# Reshaping an antibody against a bacterial DUF2835 protein

The target, a bacterial DUF2835 domain-containing protein: MDNRLTLKLAIDTKEAMRYYRGEVLAVWAVAENGQSVQFPASHLRQYIDQQGVHGRFSLVFDSQFKLRKLERLSD

The starting antibody Fv: VH: QVQLQESGPGLVKPSETLSLTCAVSGYSISSDFNWGWIRQPPGKGLEWIGSIIFGEGTYYNPSLKSRVTISVDTSKNQFSLKLSSVTAADTAVYYCAGWKMPSASYANWGQGTLVTVSS VL: QSVLTQPPSVSAAPGQKVTISCSGSSSNIGRYFVSWYQQLPGTAPKKLIYDNNRRASGIPDRFSGSKSGTSATLGITGLQTGDEADYYCGTLESSEIWVFGGGTKLEIK

Co-folded model of the target and the binder:
């Protein structure tokens, strides 16, 4: 069974491009349950668009808490 | 139960390179964890040196960046610190510490090892 | 000369209460969550509080944390002689850079 944290991301274009260009390699965010998290910015790359990165996402971890993926949520 | 243990020479001559290794047990170092080095000069406070997120990159205290290299050896489940061109000001207890995901705070610490820089 | 300022020392009698402050700026405490660490004499630091006010596993509820604006506070009630230690706040200065406060020595009289 996967462990999950839900994030609401609202990253503007300037900050997203810094992740894309490799100027900042880690993202810090607060999950919807109030817990802080740091995760690799490389997981954001597929979600960067002209508005940056927006929406609700799930950080998915395996049973040993190794990060498996960042996954966009419906609705 | 994650355990961290520092090892390396306790005495280093000025201008040489300080080299330490942190052995990690109970957990794989190949995760996306933040693995850090912190030092404490005798009688003084904690100073963060830098960290590595495996597979991504290293982050260093700007005041030390020109002299510091942090690296990982996955076959030994270890990560390492090299600090070049040392002076007496680099005498300190050196700790390794782990930042277990998802939390964004150091949770697991080694016992620390004193490194003295002296001629 | 830490970017996070703590009083150098505080003292109190057994059974009493103390607070330890940690003052920062909008770039650190104002933006990121704060942790607190206890360092008993001759030992490594141990996490007490994380995410501003959450207690680490095994930490009794007489330890508490809070944050307001660019400042954070560690509270300790029911002081015991075993609480005599150095206390450090810690947080991020950016999504990648960590900083510690200068430390506060708690003396139990």
């Amino acid at each position: 069974m996967d462990n999950r944290l839900t994030l609401k991301l609202a990253i503007d274009t300037k900050e997203a491009m810094r992740y894309y260009r490799g100027e900042v390699l880690a993202v810090w965010a607060v999950a919807e349950n109030g817990q802080s998290v740091q995760f690799p910015a490389s997981h954001l790359r597929q979600y960067i668009d002209q508005q940056g990165v927006h929406g609700r996402f799930s950080l998915v971890f395996d049973s040993q808490f190794k990060l498996r993926k960042l996954e966009r949520l419906s609705d | 139960q994650v355990q961290l243990q520092e090892s390396g020479p306790g005495l280093v001559k000025p201008s040489e390179t300080l080299s330490l290794t942190c052995a990690v047990s109970g957990y794989s170092i190949s995760s996306d964890f933040n693995w850090g080095w912190i030092r404490q000069p005798p009688g003084k406070g904690l100073e963060w040196i830098g960290s590595i997120i495996f597979g991504e990159g290293t982050y260093y205290n700007p005041s030390l960046k020109s002299r510091v290299t942090i690296s990982v050896d996955t076959s030994k489940n270890q990560f390492s610190l090299k600090l070049s061109s040392v002076t007496a000001a680099d005498t300190a207890v050196y700790y390794c510490a782990g930042w277990k995901m998802p939390s964004a705070s150091y949770a697991n610490w080694g016992q620390g090892t004193l490194v003295t820089v002296s001629s | 000369q830490s970017v996070l300022t703590q009083p150098p020392s505080v003292s109190a009698a057994p059974g009493q209460k103390v607070t330890i402050s940690c003052s920062g700026s909008s770039s650190n405490i104002g933006r990121y969550f704060v942790s607190w660490y206890q360092q008993l004499p001759g030992t490594a630091p141990k996490k007490l509080i994380y995410d501003n006010n959450r207690r680490a596993s095994g930490i009794p509820d007489r330890f508490s944390g809070s944050k307001s604006g660019t400042s954070a506070t560690l509270g300790i009630t029911g002081l015991q002689t075993g609480d005599e230690a150095d206390y450090y706040c810690g947080t991020l200065e950016s999504s990648e850079i960590w900083v510690f406060g200068g430390g506060t020595k708690l003396e139990i009289k």

The site centers on the target's strand from G34 to P40. Light CDRs meet S36 and the neighboring strand around W28, heavy CDR-H2 reaches P40 and S42, and CDR-H3 lies against hydrophobic L5, F39, F61 and L67.

Antibody residues are labeled heavy or light and numbered sequentially along each chain; unlabeled residues are the target's. Each mutant is compared with the baseline, the best design so far. All structures and changes in binding here come from computation, not experiment.

## 1. Light D51->N

This CDR-L2 replacement is predicted to bind far worse. Light D51 hydrogen-bonds to both the backbone and side chain of S36, whereas the mutant has no reliable pose. Asparagine keeps the size but trades an acceptor oxygen for a donor, suggesting that S36 needs the full carboxylate.

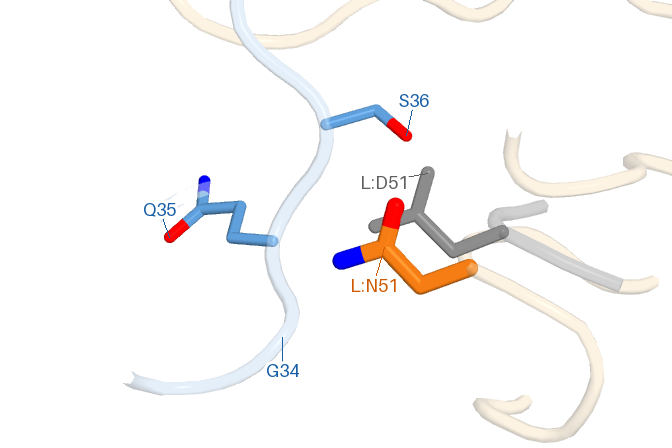
Light D51->N beside target G34, Q35 and S36, with the old side chain gray, the new one orange and the target blue. Only one of the repeated predictions is pictured each time, with dashes for its possible hydrogen bonds; some don't hold up in repeat predictions, and the text doesn't count them.

## 2. Heavy D32->E + light Y32->E

The pair is predicted to destabilize the complex severely. Heavy D32 in CDR-H1 rests on P40 and L67, and light Y32 in CDR-L1 on W28. The mutant cannot be placed confidently. Swapping an aromatic partner of tryptophan for a charge looks costly, but either replacement could be responsible.

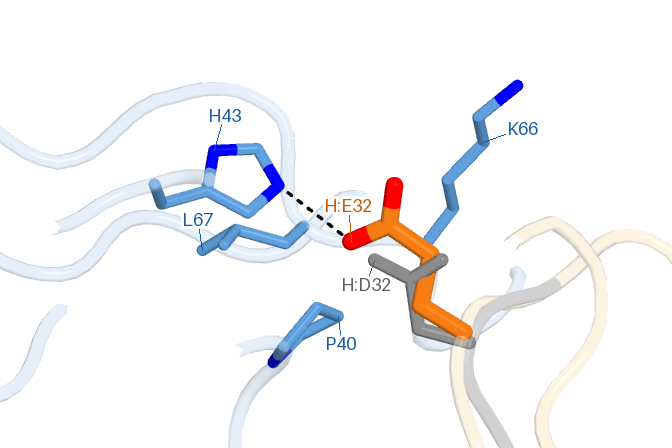
Heavy D32->E with target P40, H43, K66 and L67.

## 3. Heavy E56->Y + heavy M101->V

By the model, this mutant is much less likely to bind. Heavy E56 in CDR-H2 touches P40 and hydrogen-bonds to S42, while heavy M101 in CDR-H3 reaches F39, F61 and L67. No dependable pose remains. Tyrosine may be too bulky or valine too short.

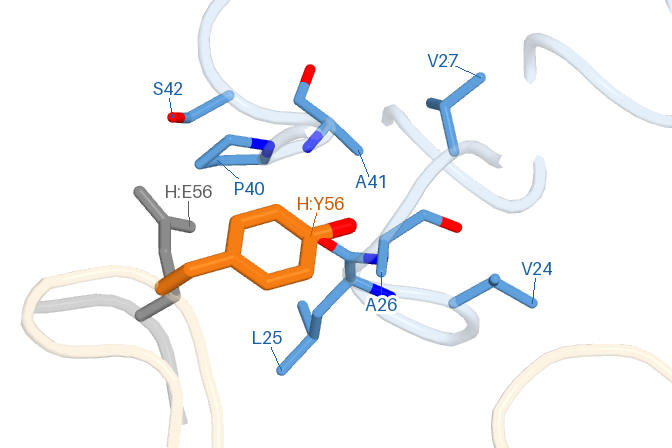
Heavy E56->Y overlaid on the baseline pose, near target L25, P40 and S42.

## 4. Heavy S103->N + light S95->N

This mutant outperforms the baseline in silico and takes its place. In CDR-L3, light N95 keeps serine's hydrogen bonds to the A26 backbone and Q38, and its longer amide adds one to Y19. Heavy 103 only grazes Q35 and S36 either way, and light E96 loses its packing against V24. The Y19 bond is the likeliest explanation, though neither replacement is tested alone.

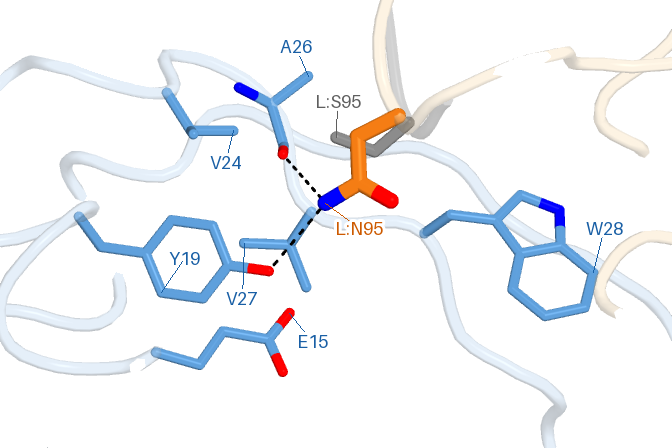
Light S95->N among target Y19, V24, A26 and W28.

## 5. Heavy Y59->H + light D51->Y

Together these are predicted to bind far worse, and the pose shifts. Heavy Y59 in CDR-H2 lies against L25 and A26 and bonds to the A26 backbone; histidine makes no lasting contact. Light Y51 gives up the S36 bonds and lands on F61 and F65. That aromatic packing apparently cannot repay the lost anchors.

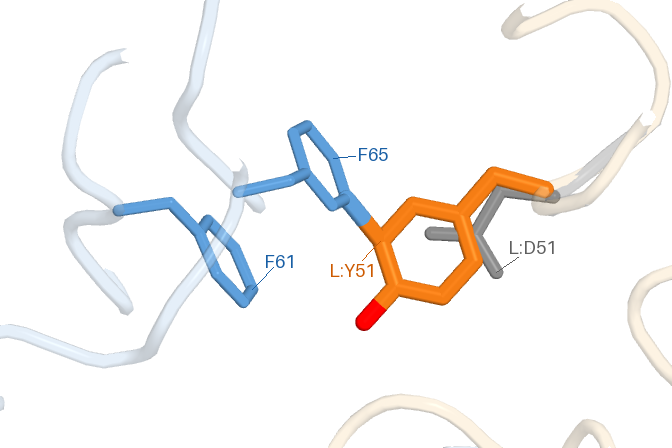
Light D51->Y with target F61 and F65, the old binder overlaid on the new pose.

## 6. Light F33->Y

Adding one hydroxyl to CDR-L1 is predicted to destabilize the complex sharply. Light F33 nestles against W28, V30 and S36, but tyrosine yields no trustworthy pose. The niche probably fits phenylalanine closely, with little room for a polar tip.

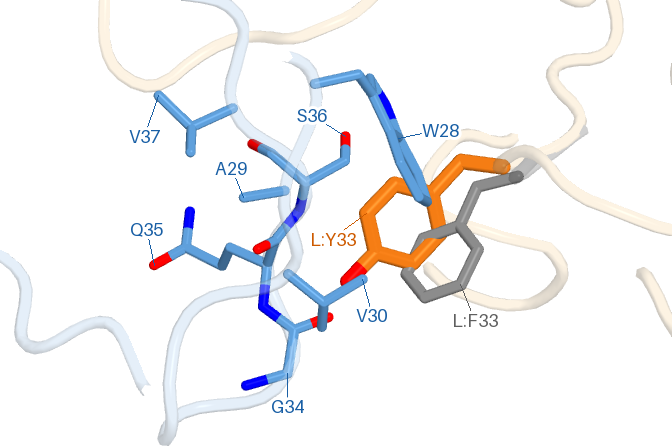
Light F33->Y overlaid on the baseline pose, near target W28, V30 and S36.

## 7. Heavy E56->L

The mutant underperforms badly in silico. Glutamate offers both packing on P40 and a hydrogen bond to S42; with leucine, the docking becomes uncertain. Leucine can pack but its side chain cannot hydrogen-bond, so the acidic end probably matters.

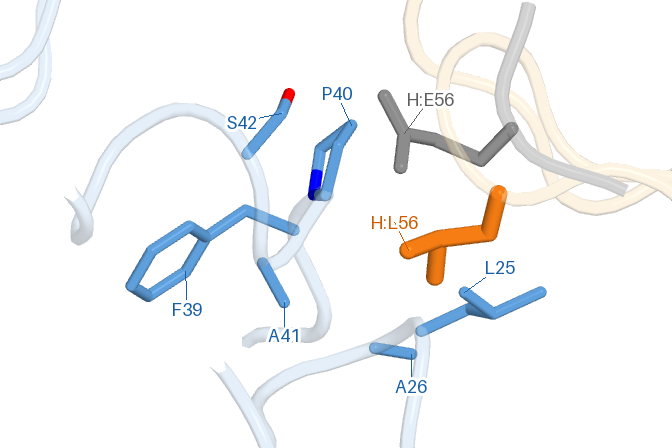
Heavy E56->L overlaid on the baseline pose, near target P40, A41 and S42.

## 8. Heavy I53->D + light F33->W

This combination is far less likely to bind, by the model, and finds no convincing pose. Heavy I53 in CDR-H2 only brushes A26, Q38 and P40, though aspartate would put a charge there. Tryptophan may overfill the light F33 niche between W28, V30 and S36. The two effects cannot be separated.

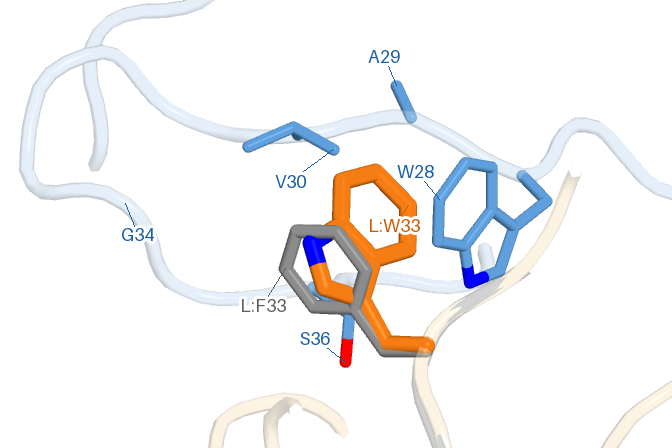
Light F33->W overlaid on the baseline pose, near target W28, V30 and S36.

## 9. Heavy M101->K

Lysine here is predicted to bind much worse. In this baseline heavy M101 leans on F39, and the mutant has no settled position. Lysine is similarly long and flexible, so burying its charge in a hydrophobic patch is the likely problem.

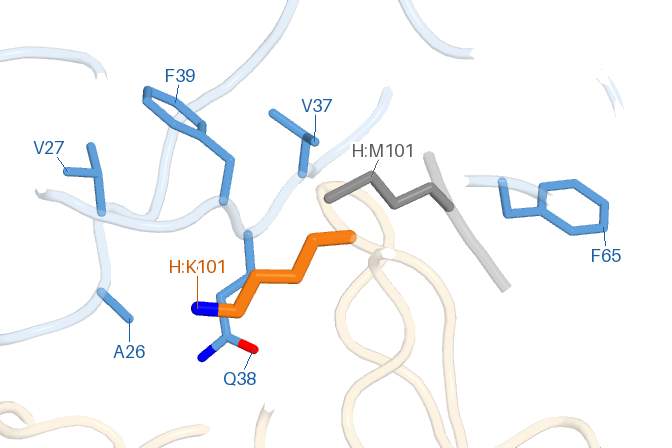
Heavy M101->K overlaid on the baseline pose, near target V37, F39 and F65.

## 10. Heavy E56->K + light Y32->T + light F33->L

The triple mutant is predicted to destabilize the complex heavily, and its pose is unresolved. It reverses the charge facing P40 and S42 and removes two aromatic rings from W28, one of which also covers V30 and S36. Any of these could hurt.

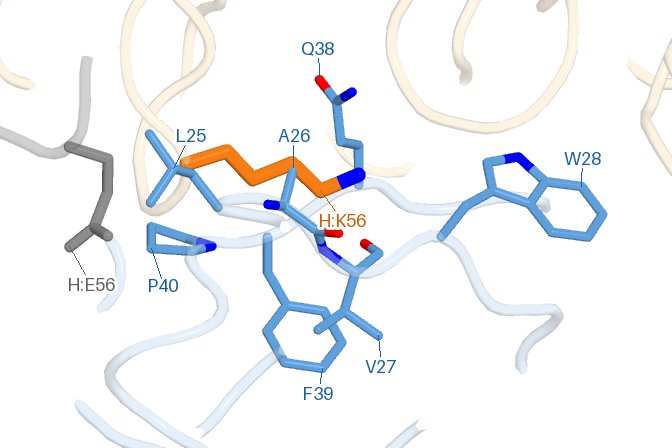
Heavy E56->K overlaid on the baseline pose, near target L25, A26 and P40.

## 11. Heavy E56->Y + heavy N103->A + light R54->S

In silico, this mutant underperforms by a wide margin. It removes the glutamate that bonds to S42 and the CDR-L2 arginine that bonds to the N33 backbone, while heavy N103 has little contact to lose. No credible pose emerges. Losing heavy E56 may be enough, judging by mutant 7.

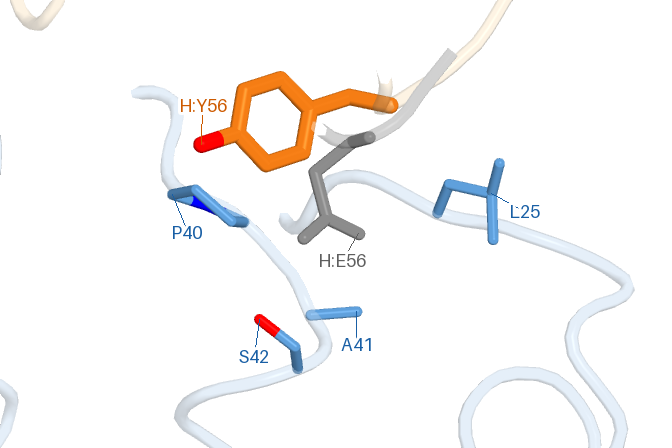
Heavy E56->Y beside target L25, P40, A41 and S42.

## 12. Heavy P102->V

This CDR-H3 replacement is predicted to stabilize the complex and becomes the baseline. Proline packs against L5, V37 and F61; valine keeps L5 and F61 and exchanges V37 for Q35 and F65. On either side, heavy M101 and heavy N103 gain backbone-to-backbone hydrogen bonds with Q38 and S36. Removing proline's ring plausibly lets the loop pair with the target strand, a job that suits β-branched valine. Farther away, light E96 regains V24 but loses its L25 backbone bond.

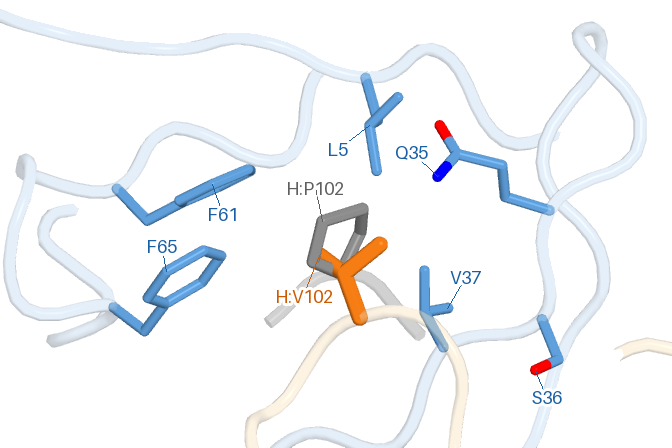
Heavy P102->V among target L5, Q35, V37, F61 and F65.

## 13. Heavy F33->G + heavy F54->Y + light R31->K

The model rates this mutant less likely to bind. In CDR-H1, heavy F33 skims Q64 and F65, and glycine keeps no steady contact. In CDR-H2, heavy Y54 retains phenylalanine's P40 contact and adds F39 and a Q38 backbone bond. Light 31 stays marginal to W28. Heavy S31 picks up K66 as light E96 drops V24. These contacts do not explain the decline; glycine may loosen CDR-H1.

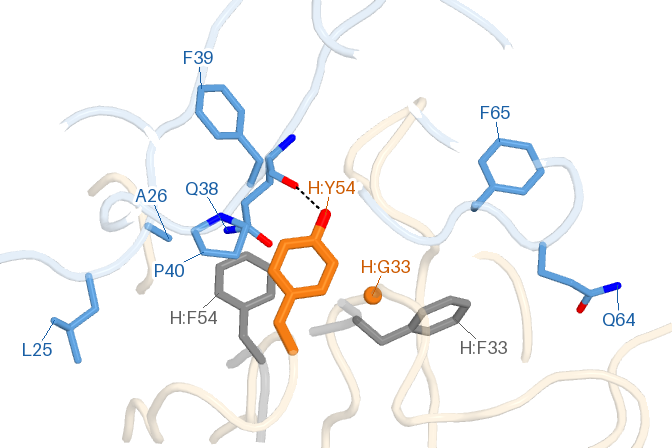
Heavy F54->Y + heavy F33->G with target Q38, F39, P40, Q64 and F65.

## 14. Light D51->Y

On its own, this replacement is predicted to bind far worse. The aspartate that grips S36 is gone, and the model cannot settle on a pose. Since both a similar-sized amide and a large ring fare poorly, the carboxylate itself seems important.

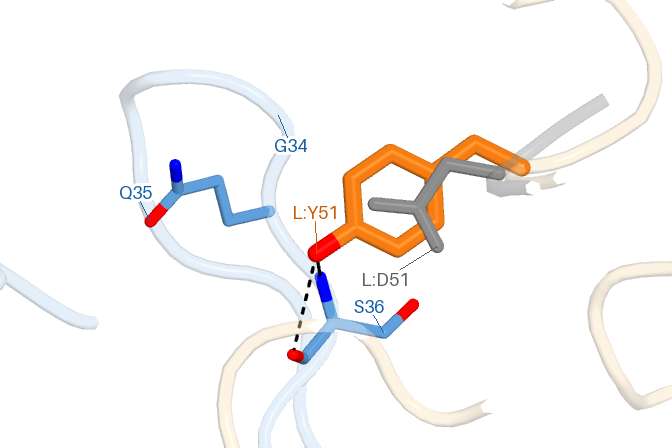
Light D51->Y beside target G34, Q35 and S36.

## 15. Heavy D32->N + heavy F33->H + heavy N103->S

This mutant is predicted to bind better and is the new baseline. Heavy N32 gives up aspartate's contacts with P40, K66 and the L67 backbone. Heavy 33, previously at the fringe of Q64 and F65, now packs against F39 and P40 and hydrogen-bonds to both the backbone and side chain of Q38. Histidine's polar ring suits that mixed surface and may drive the gain, though it is not tested alone.

Heavy 103, back to serine, loses a Q35 bond but keeps its backbone pairing with S36 and adds another bond there, as heavy A104 loses one. Heavy E56 gains L25 and the S42 backbone, heavy S31 gains K66, and heavy M101 leaves F39.

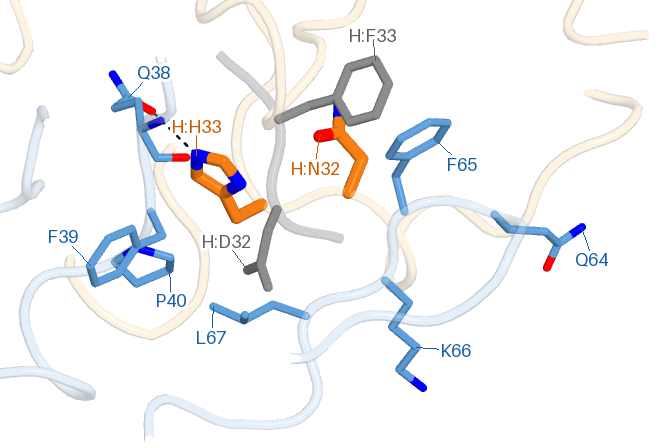
Heavy F33->H + heavy D32->N with target Q38, F39, P40, K66 and L67.

## 16. Light L92->Y + light N95->R

These CDR-L3 replacements underperform greatly in silico. Light Y92 keeps leucine's W28 contact and adds a Q38 hydrogen bond. Light R95, however, abandons asparagine's contacts with Y19, V24, A26 and Q38, merely brushing R18. Heavy S31, heavy S103 and heavy A104 also lose contacts. Arginine, probably too long for this spot, is the stronger suspect.

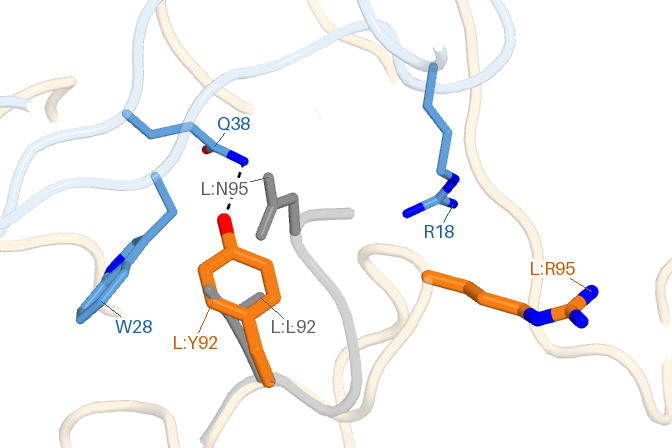
Light N95->R + light L92->Y with target R18, W28 and Q38, the old binder overlaid on the new pose.

## What this target wants

The best design is mutant 15, carrying heavy D32->N + heavy F33->H + heavy P102->V + light S95->N. It is predicted to bind far better than the start, with a confidently modeled interface.

Its sequence: VH: QVQLQESGPGLVKPSETLSLTCAVSGYSISSNHNWGWIRQPPGKGLEWIGSIIFGEGTYYNPSLKSRVTISVDTSKNQFSLKLSSVTAADTAVYYCAGWKMVSASYANWGQGTLVTVSS VL: QSVLTQPPSVSAAPGQKVTISCSGSSSNIGRYFVSWYQQLPGTAPKKLIYDNNRRASGIPDRFSGSKSGTSATLGITGLQTGDEADYYCGTLESNEIWVFGGGTKLEIK

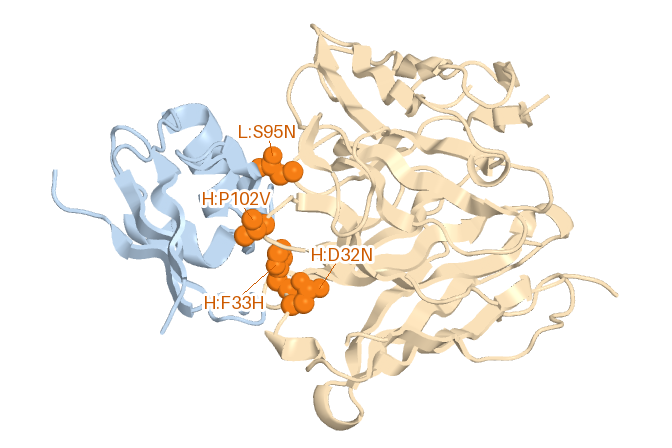
The final complex, target pale blue and binder pale orange, with side chains changed from the start as orange spheres.

The predictions favor a CDR-H3 that pairs its backbone with S36 and Q38. Heavy 101 and 102 should be hydrophobic, with methionine against L59, F61 and L67, and valine rather than proline against L5, F61 and F65.

Around that core, they favor aspartate at light 51 for S36, phenylalanine at light 33 for W28 and V30, and glutamate at heavy 56, which in the final model bonds to S42 and forms a salt bridge with R45. Histidine at heavy 33 for Q38 and asparagine at light 95 for Y19 and A26 also look useful, though both arrive alongside other replacements.

The models argue against neutralizing either of those acids, enlarging light F33 or placing lysine at heavy 101. New contacts seem unlikely to pay if they cost an existing hydrogen-bond network.